# Designing a minibinder against YjcQ

Target, the YjcQ protein of an unclassified Collinsella (possibly a single domain): MKLSRPFSMTSEKTRRKRGKRHGNATSTGNSSTASGASMAKNDYHVIVYRILLYLYTCLKGGEDVDPKRLDEIALAAGANERYWHYILCSLLDYGFISGAVRVEVDNTFDRVYGLDGACITPRGIEYLTDNSFMAKVRKFLKDAKDIAPFI

Starting binder, 75 residues: QRPLTRRERRSLAAVAVIRQAVLLFREGDPRAAEEIRIARRYFLKNRDLEAEVAAEFRRQGREDEFDLFMRRFVQ

Predicted starting complex, target first:
């Protein structure tokens, strides 16, 4: 299931949330290419990195969070709506972000609302900057010439 | 500092869903109707839902669009 209307970018829409490797990823050494072997475009850690990086950039710059920018992250990953909201819920559960609200919806997955009020927490900053998976994501994106614009 | 009660959590959830519905409406996005169906589950009475939608339009300074929204997506 694809996220509905991700690039239509209705300016008030909240949406989308996910695994890839690129050139370095095609090397066959398991230990040397963890980012390449396990990092598809919709990789959980890649999506988390991009969300946290964006929110941290907003925090450092004193800028309001734009939900359309978050929608672009989900679209770029090709993340379906269930996976996107799973990731957002996990960020809330781990305490990496605050300000958004998890909503239970009958007979389906929980959804996250209020992303325009979301903020990275100090625990999220530590995860983004000091976690080994985030370091692997950063290298993966750099090697793919997908420059991480904020850090 | 205290944990929110179940009722407080439901109220915040309802407000969040309605805010999303109004944002979709402002973009001309028909998915506002789905968000309103979700929001209805938080209200026993339709007039309580209507009051919260009205409050959201007041918060955004768009009171003149309330009747159109209600006709299109709520009633």
């Amino acid at each position: 299931m694809k996220l509905s209307r991700p690039f239509s970018m209705t300016s008030e829409k909240t949406r989308r949330k996910r695994g890839k490797r690129h050139g370095n990823a095609t090397s066959t050494g398991n230990s040397s290419t963890a980012s390449g072997a396990s990092m598809a475009k919709n990789d959980y850690h890649v999506i988390v990195y991009r969300i946290l990086l964006y929110l941290y950039t907003c925090l450092k710059g004193g800028e309001d969070v734009d939900p359309k920018r978050l929608d672009e992250i989900a679209l770029a990953a090709g993340a379906n709506e269930r996976y996107w909201h799973y990731i957002l819920c996990s960020l809330l559960d781990y305490g990496f972000i605050s300000g958004a609200v998890r909503v239970e919806v009958d007979n389906t997955f929980d959804r996250v609302y209020g992303l325009d009020g979301a903020c990275i927490t100090p625990r999220g900053i530590e995860y983004l900057t000091d976690n080994s998976f985030m370091a692997k994501v950063r290298k993966f994106l750099k090697d793919a010439k997908d420059i991480a614009p904020f850090i | 500092q205290r944990p929110l009660t179940r009722r407080e959590r439901r109220s915040l959830a309802a407000v969040a869903v309605i805010r999303q519905a109004v944002l979709l409406f402002r973009e001309g996005d028909p998915r506002a109707a789905e968000e309103i169906r979700i929001a209805r589950r938080y209200f026993l009475k339709n007039r309580d839902l209507e009051a919260e939608v009205a409050a959201e339009f007041r918060r955004q300074g768009r009171e003149d669009e309330f009747d159109l929204f209600m006709r299109r997506f709520v009633q």

The site centres on target strands carrying V103 and Y113. From the binder's helix 1, A13 touches V103, Q20 touches Y113, and V17 touches both. From helix 2, E35 packs against Y113 and hydrogen-bonds to it, I38 rests on the target's loop residue V105, and Y42 meets V103 and hydrogen-bonds to the backbone of E104.

All structures and binding effects here come from computation, not measurement. Substitutions are in the binder, and each mutant is compared with the parent sequence, the best design up to that point.

## Helices 1 and 2 at the target's strands

Q: What does L12R/R31I do?

A: Computed binding goes up sharply. Neither position had a steady contact before. Now R12 in helix 1 reaches the target, hydrogen-bonding to the G99 backbone and lying against V101, while I31 in helix 2 grazes R5 and T10. The binder shifts, so its K45 gains a salt bridge to D106 and its Y42 loses the bond to E104. Neither substitution can be credited alone. This mutant becomes the parent sequence.

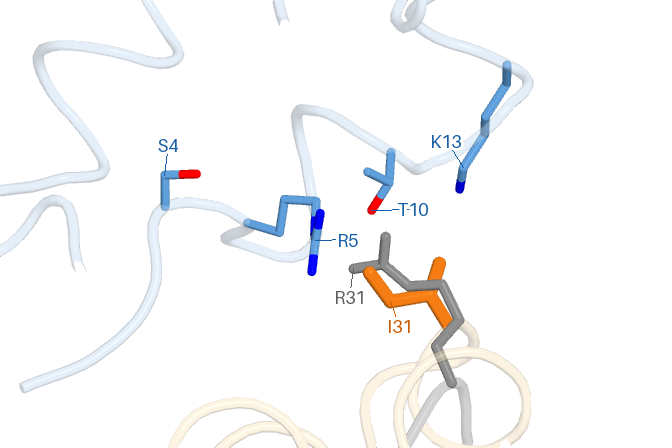
R31I near target S4, R5, T10 and K13, with the old side chain gray, the new one orange and target residues blue. In every panel, a dashed line is a polar contact in that particular model; a bond that most other predictions lack is treated as absent in the text.

Q: How does Y42Q fare?

A: It brings a large predicted loss. The Y42 ring rests on the target's V103, and with glutamine the binder finds no reliable placement. A flexible amide probably makes a poor cover for this hydrophobic spot.

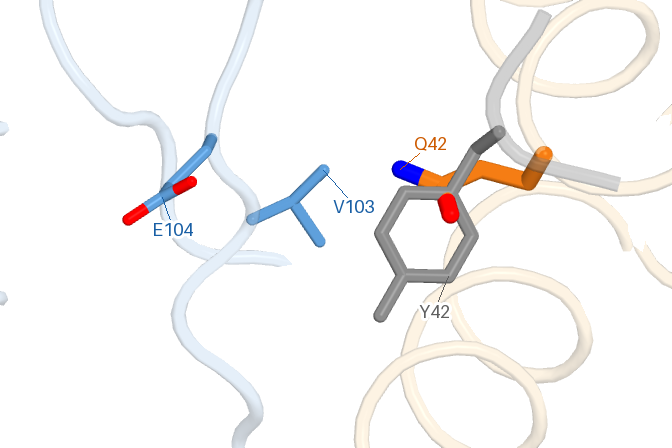
Y42Q beside target V103 and E104.

Q: What about Q20M/E65W?

A: The pair is expected to hurt. M20 keeps glutamine's contact with Y113 and adds target L3, S4, R5 and P6, but the binder moves and its R12 loses the bond to G99. Position 65, in helix 3, has no steady contact either way. The extra packing brings no net benefit, though either substitution could be responsible.

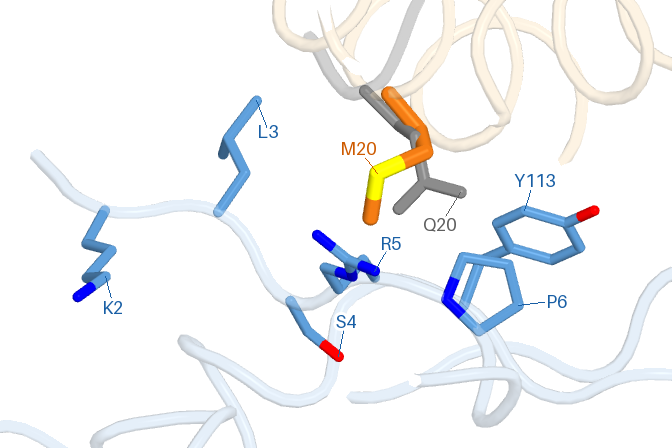
Q20M with target residues K2 to P6 and Y113.

Q: What follows from R12G/V17I?

A: The mutant scores far below the parent sequence, with no dependable binding mode. Glycine removes the side chain that reached target G99 and V101, and may loosen helix 1. Isoleucine adds bulk where V17 meets Y113. Their effects cannot be separated.

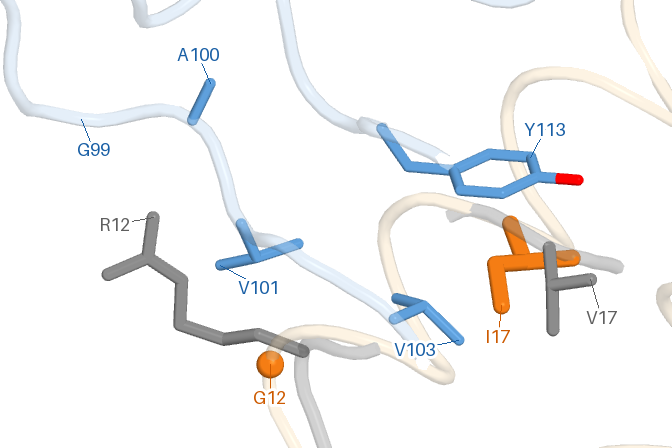
R12G/V17I near target G99, V101, V103 and Y113.

Q: And A16H/Q20L?

A: Computed binding goes down steeply. In the parent sequence A16 and Q20 both lie against the target's Y113, whereas the mutant's placement is uncertain. Histidine may crowd the ring, or leucine may fit less well than glutamine.

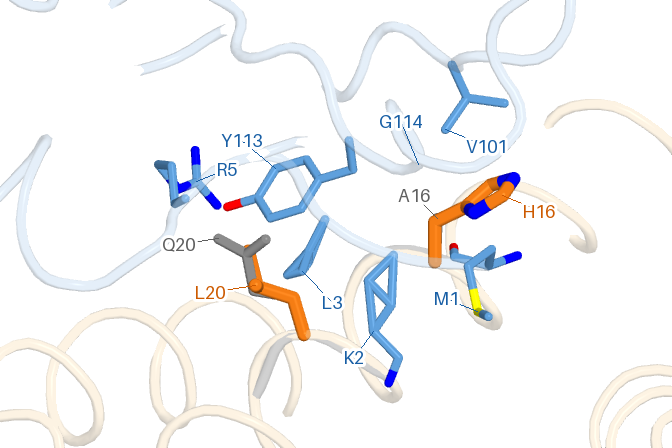
A16H/Q20L overlaid on the earlier pose, near target L3, R5, V101 and Y113.

## The binder's loop and the interface rim

Q: What is the effect of D29E/K45R?

A: Predicted binding is about unchanged. Both substitutions conserve charge. R45 in helix 2 keeps the salt bridge to the target's D106, and E29 in the loop brushes R5, where aspartate had no steady contact. The binder shifts and loses its R12 bond to G99, suggesting that this bond is not essential. The parent sequence stays.

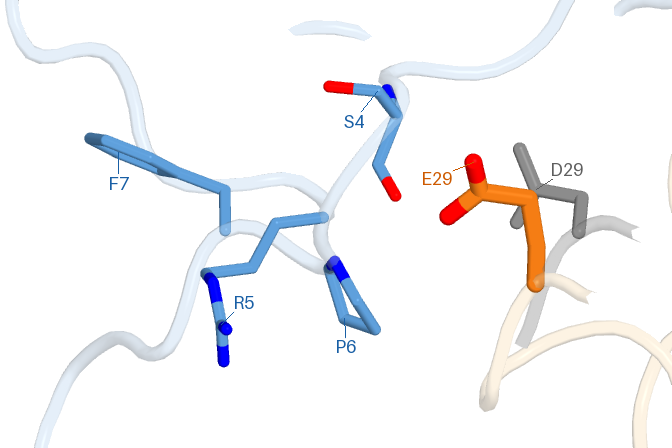
D29E near target S4, R5, P6 and F7.

Q: Where does V17R/D29I land?

A: It scores well below the parent sequence, and no convincing complex forms. V17 sits against the target's Y113, while D29 has no steady partner. A long, charged side chain in valine's place is the likelier problem, although the pair does not prove it.

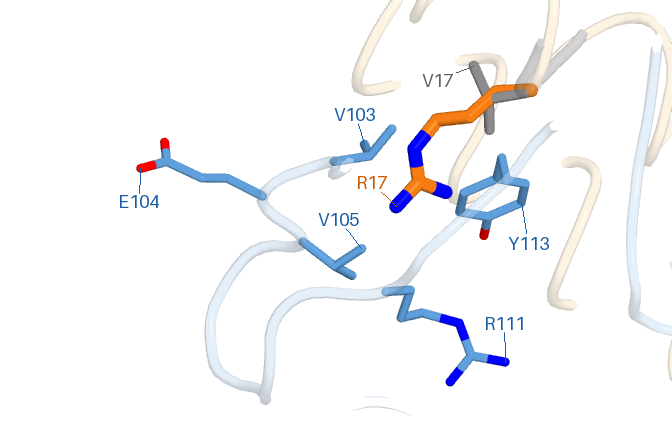
V17R overlaid on the earlier pose, near target V103, V105, R111 and Y113.

Q: What happens with L24H?

A: The result is a predicted loss. L24 in helix 1 only skims the target's R5, and histidine makes no steady contact. The binder moves and its E35 loses the hydrogen bond to Y113, so the cost may be indirect.

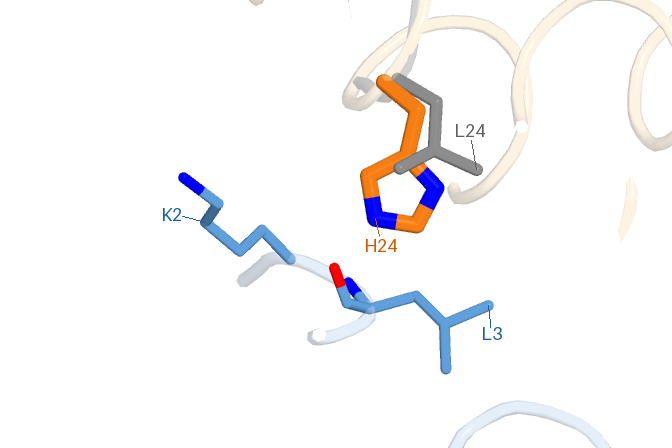
L24H near target K2 and L3, with the old binder overlaid on the new pose.

Q: How does E65R compare?

A: Computed binding goes down. This reverses a charge in helix 3, and the binder adopts a different pose. Neither side chain holds the target steadily, so contacts do not explain the loss.

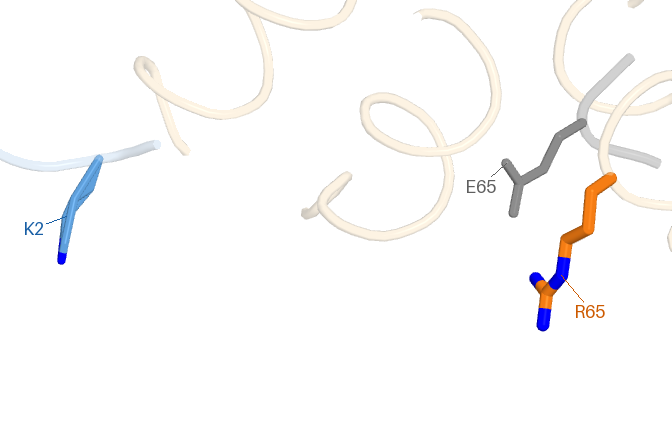
E65R with target K2.

## Helix 1 and its surroundings

Q: What does A16R/D29E do?

A: It is expected to hurt badly. The small A16 packs against the target's Y113, D29 has no steady contact, and the mutant cannot be placed with confidence. Since D29E appeared earlier in a neutral pair, suspicion falls on R16, which, like histidine, may be too large here.

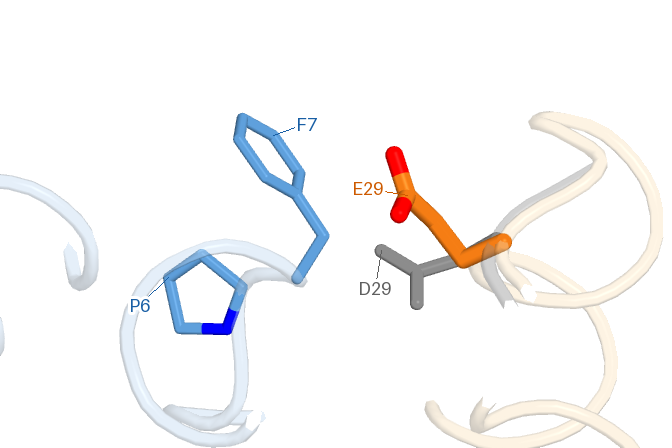
D29E overlaid on the earlier pose, near target P6 and F7.

Q: What comes of Q20A?

A: A large predicted loss follows, with no settled pose. Alanine favors helices but is probably too short to replace glutamine's packing against the target's Y113. This single substitution shows that the side chain at 20 matters to the prediction.

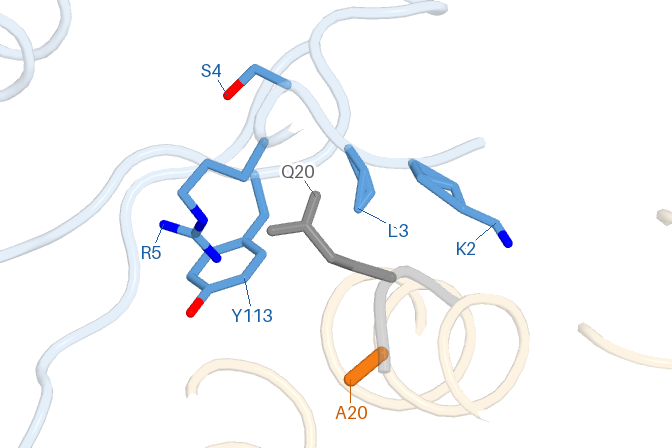
Q20A overlaid on the earlier pose, near target L3, R5 and Y113.

Q: How about V17L?

A: Computed binding falls a long way. Valine's contact with the target's Y113 gives way to an uncertain arrangement, even though leucine is also hydrophobic. Together with the mutants carrying isoleucine and arginine, this suggests a space with little room for anything larger than valine.

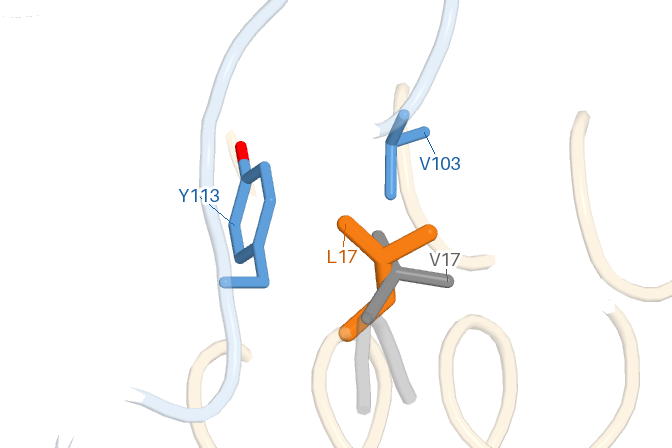
V17L beside target V103 and Y113.

Q: What does S11T change?

A: It scores above the parent sequence and replaces it. Threonine adds a methyl group in helix 1, and the pose shifts. Neither residue touches the target steadily, so the contacts leave this predicted gain unexplained.

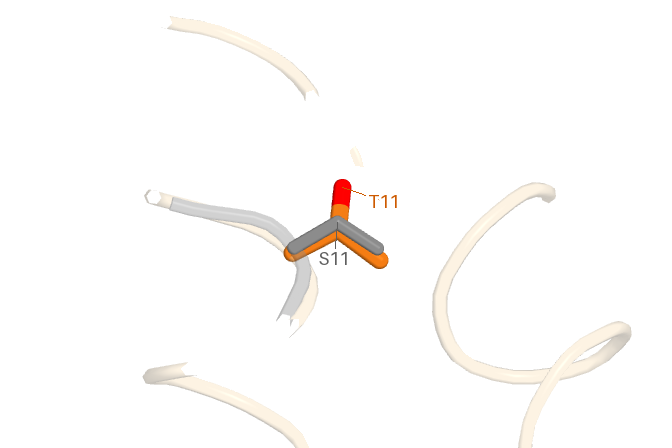
S11T, with no target residue close enough to draw.

## Helix 2 and the target's charged residues

Q: What is the outcome of I31R/E63P?

A: The pair is expected to help. I31 has no steady contact in the parent sequence, whereas the restored arginine forms a salt bridge with D71 in a target helix. As the binder shifts, its E27 pairs with the target's K68 and its R12 leaves V101. Position 63 in helix 3 has no steady contact before or after. Complementary charges plausibly explain the gain, but proline may contribute. Both substitutions are carried forward.

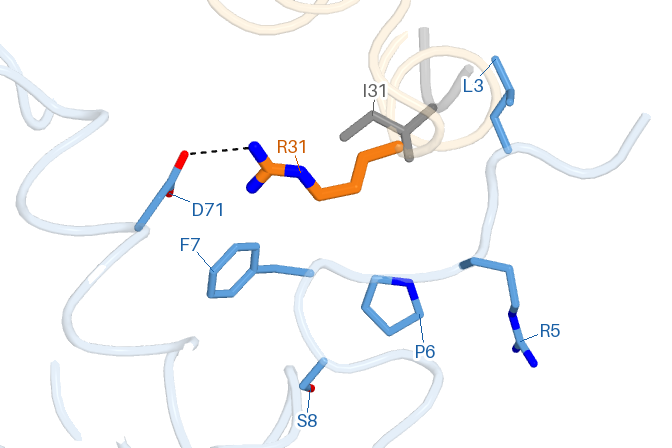
I31R near target R5, P6, F7 and D71.

Q: How does E35D perform?

A: Computed binding goes down sharply. E35 forms a salt bridge with the target's R111, and both packs against and hydrogen-bonds to Y113. Aspartate, one carbon shorter, keeps the salt bridge but loses hold of Y113. Charge alone appears insufficient without glutamate's reach.

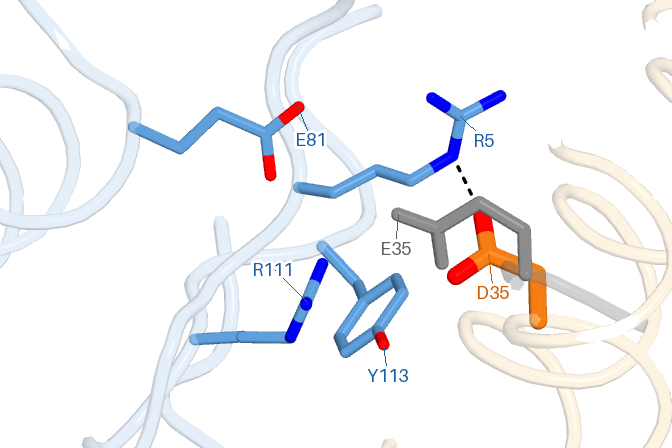
E35D with target R111 and Y113.

Q: And R41S?

A: It scores about level with the parent sequence, which is retained. Arginine and serine both make only glancing contact with the target's D106. Despite a shift in pose, the positive charge here seems to add little.

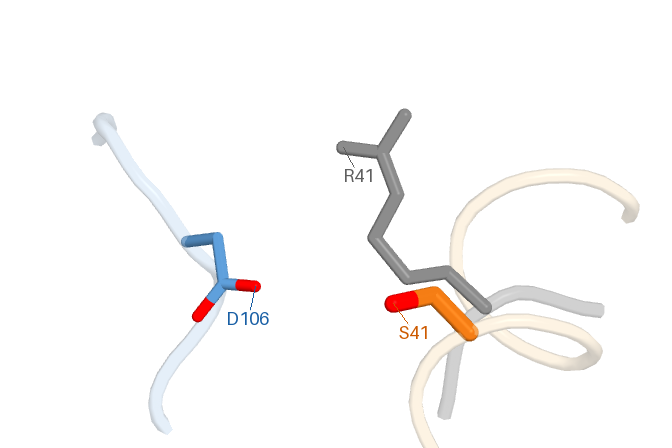
R41S beside target D106.

## The whole interface

The best design is the mutant produced by I31R/E63P. It differs from the start by S11T/L12R/E63P, since position 31 is arginine again. It scores far above the starting binder in predicted binding, with a confidently modelled interface.

Final binder: QRPLTRRERRTRAAVAVIRQAVLLFREGDPRAAEEIRIARRYFLKNRDLEAEVAAEFRRQGRPDEFDLFMRRFVQ

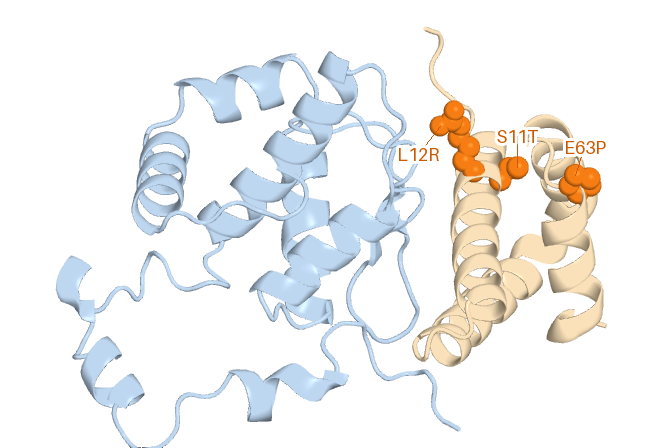
The final complex, with the target pale blue, the binder pale orange and side chains that differ from the start as orange spheres.

The predictions favor a close fit around the target's Y113 and V103. On the binder, that means a small alanine at 16, a compact valine at 17, glutamine at 20 and an aromatic tyrosine at 42, with I38 covering the target's V105 and R111. Position 35 calls for glutamate, long enough to engage both R111 and Y113.

Around this core, the modelled complex matches charges: binder R19 with target D116, E27 with K68, R31 with D71, and K45 with D106. Arginine at 45 also appears tolerated, as does serine at 41. T11, R12 and P63 arrive with predicted gains, although none is among the final interface's main contacts.

The predictions argue against enlarging 16 or 17, shortening 20 or 35, and trading the ring at 42 for glutamine. They also disfavor histidine at 24 and arginine at 65, so even positions with little or no target contact deserve care.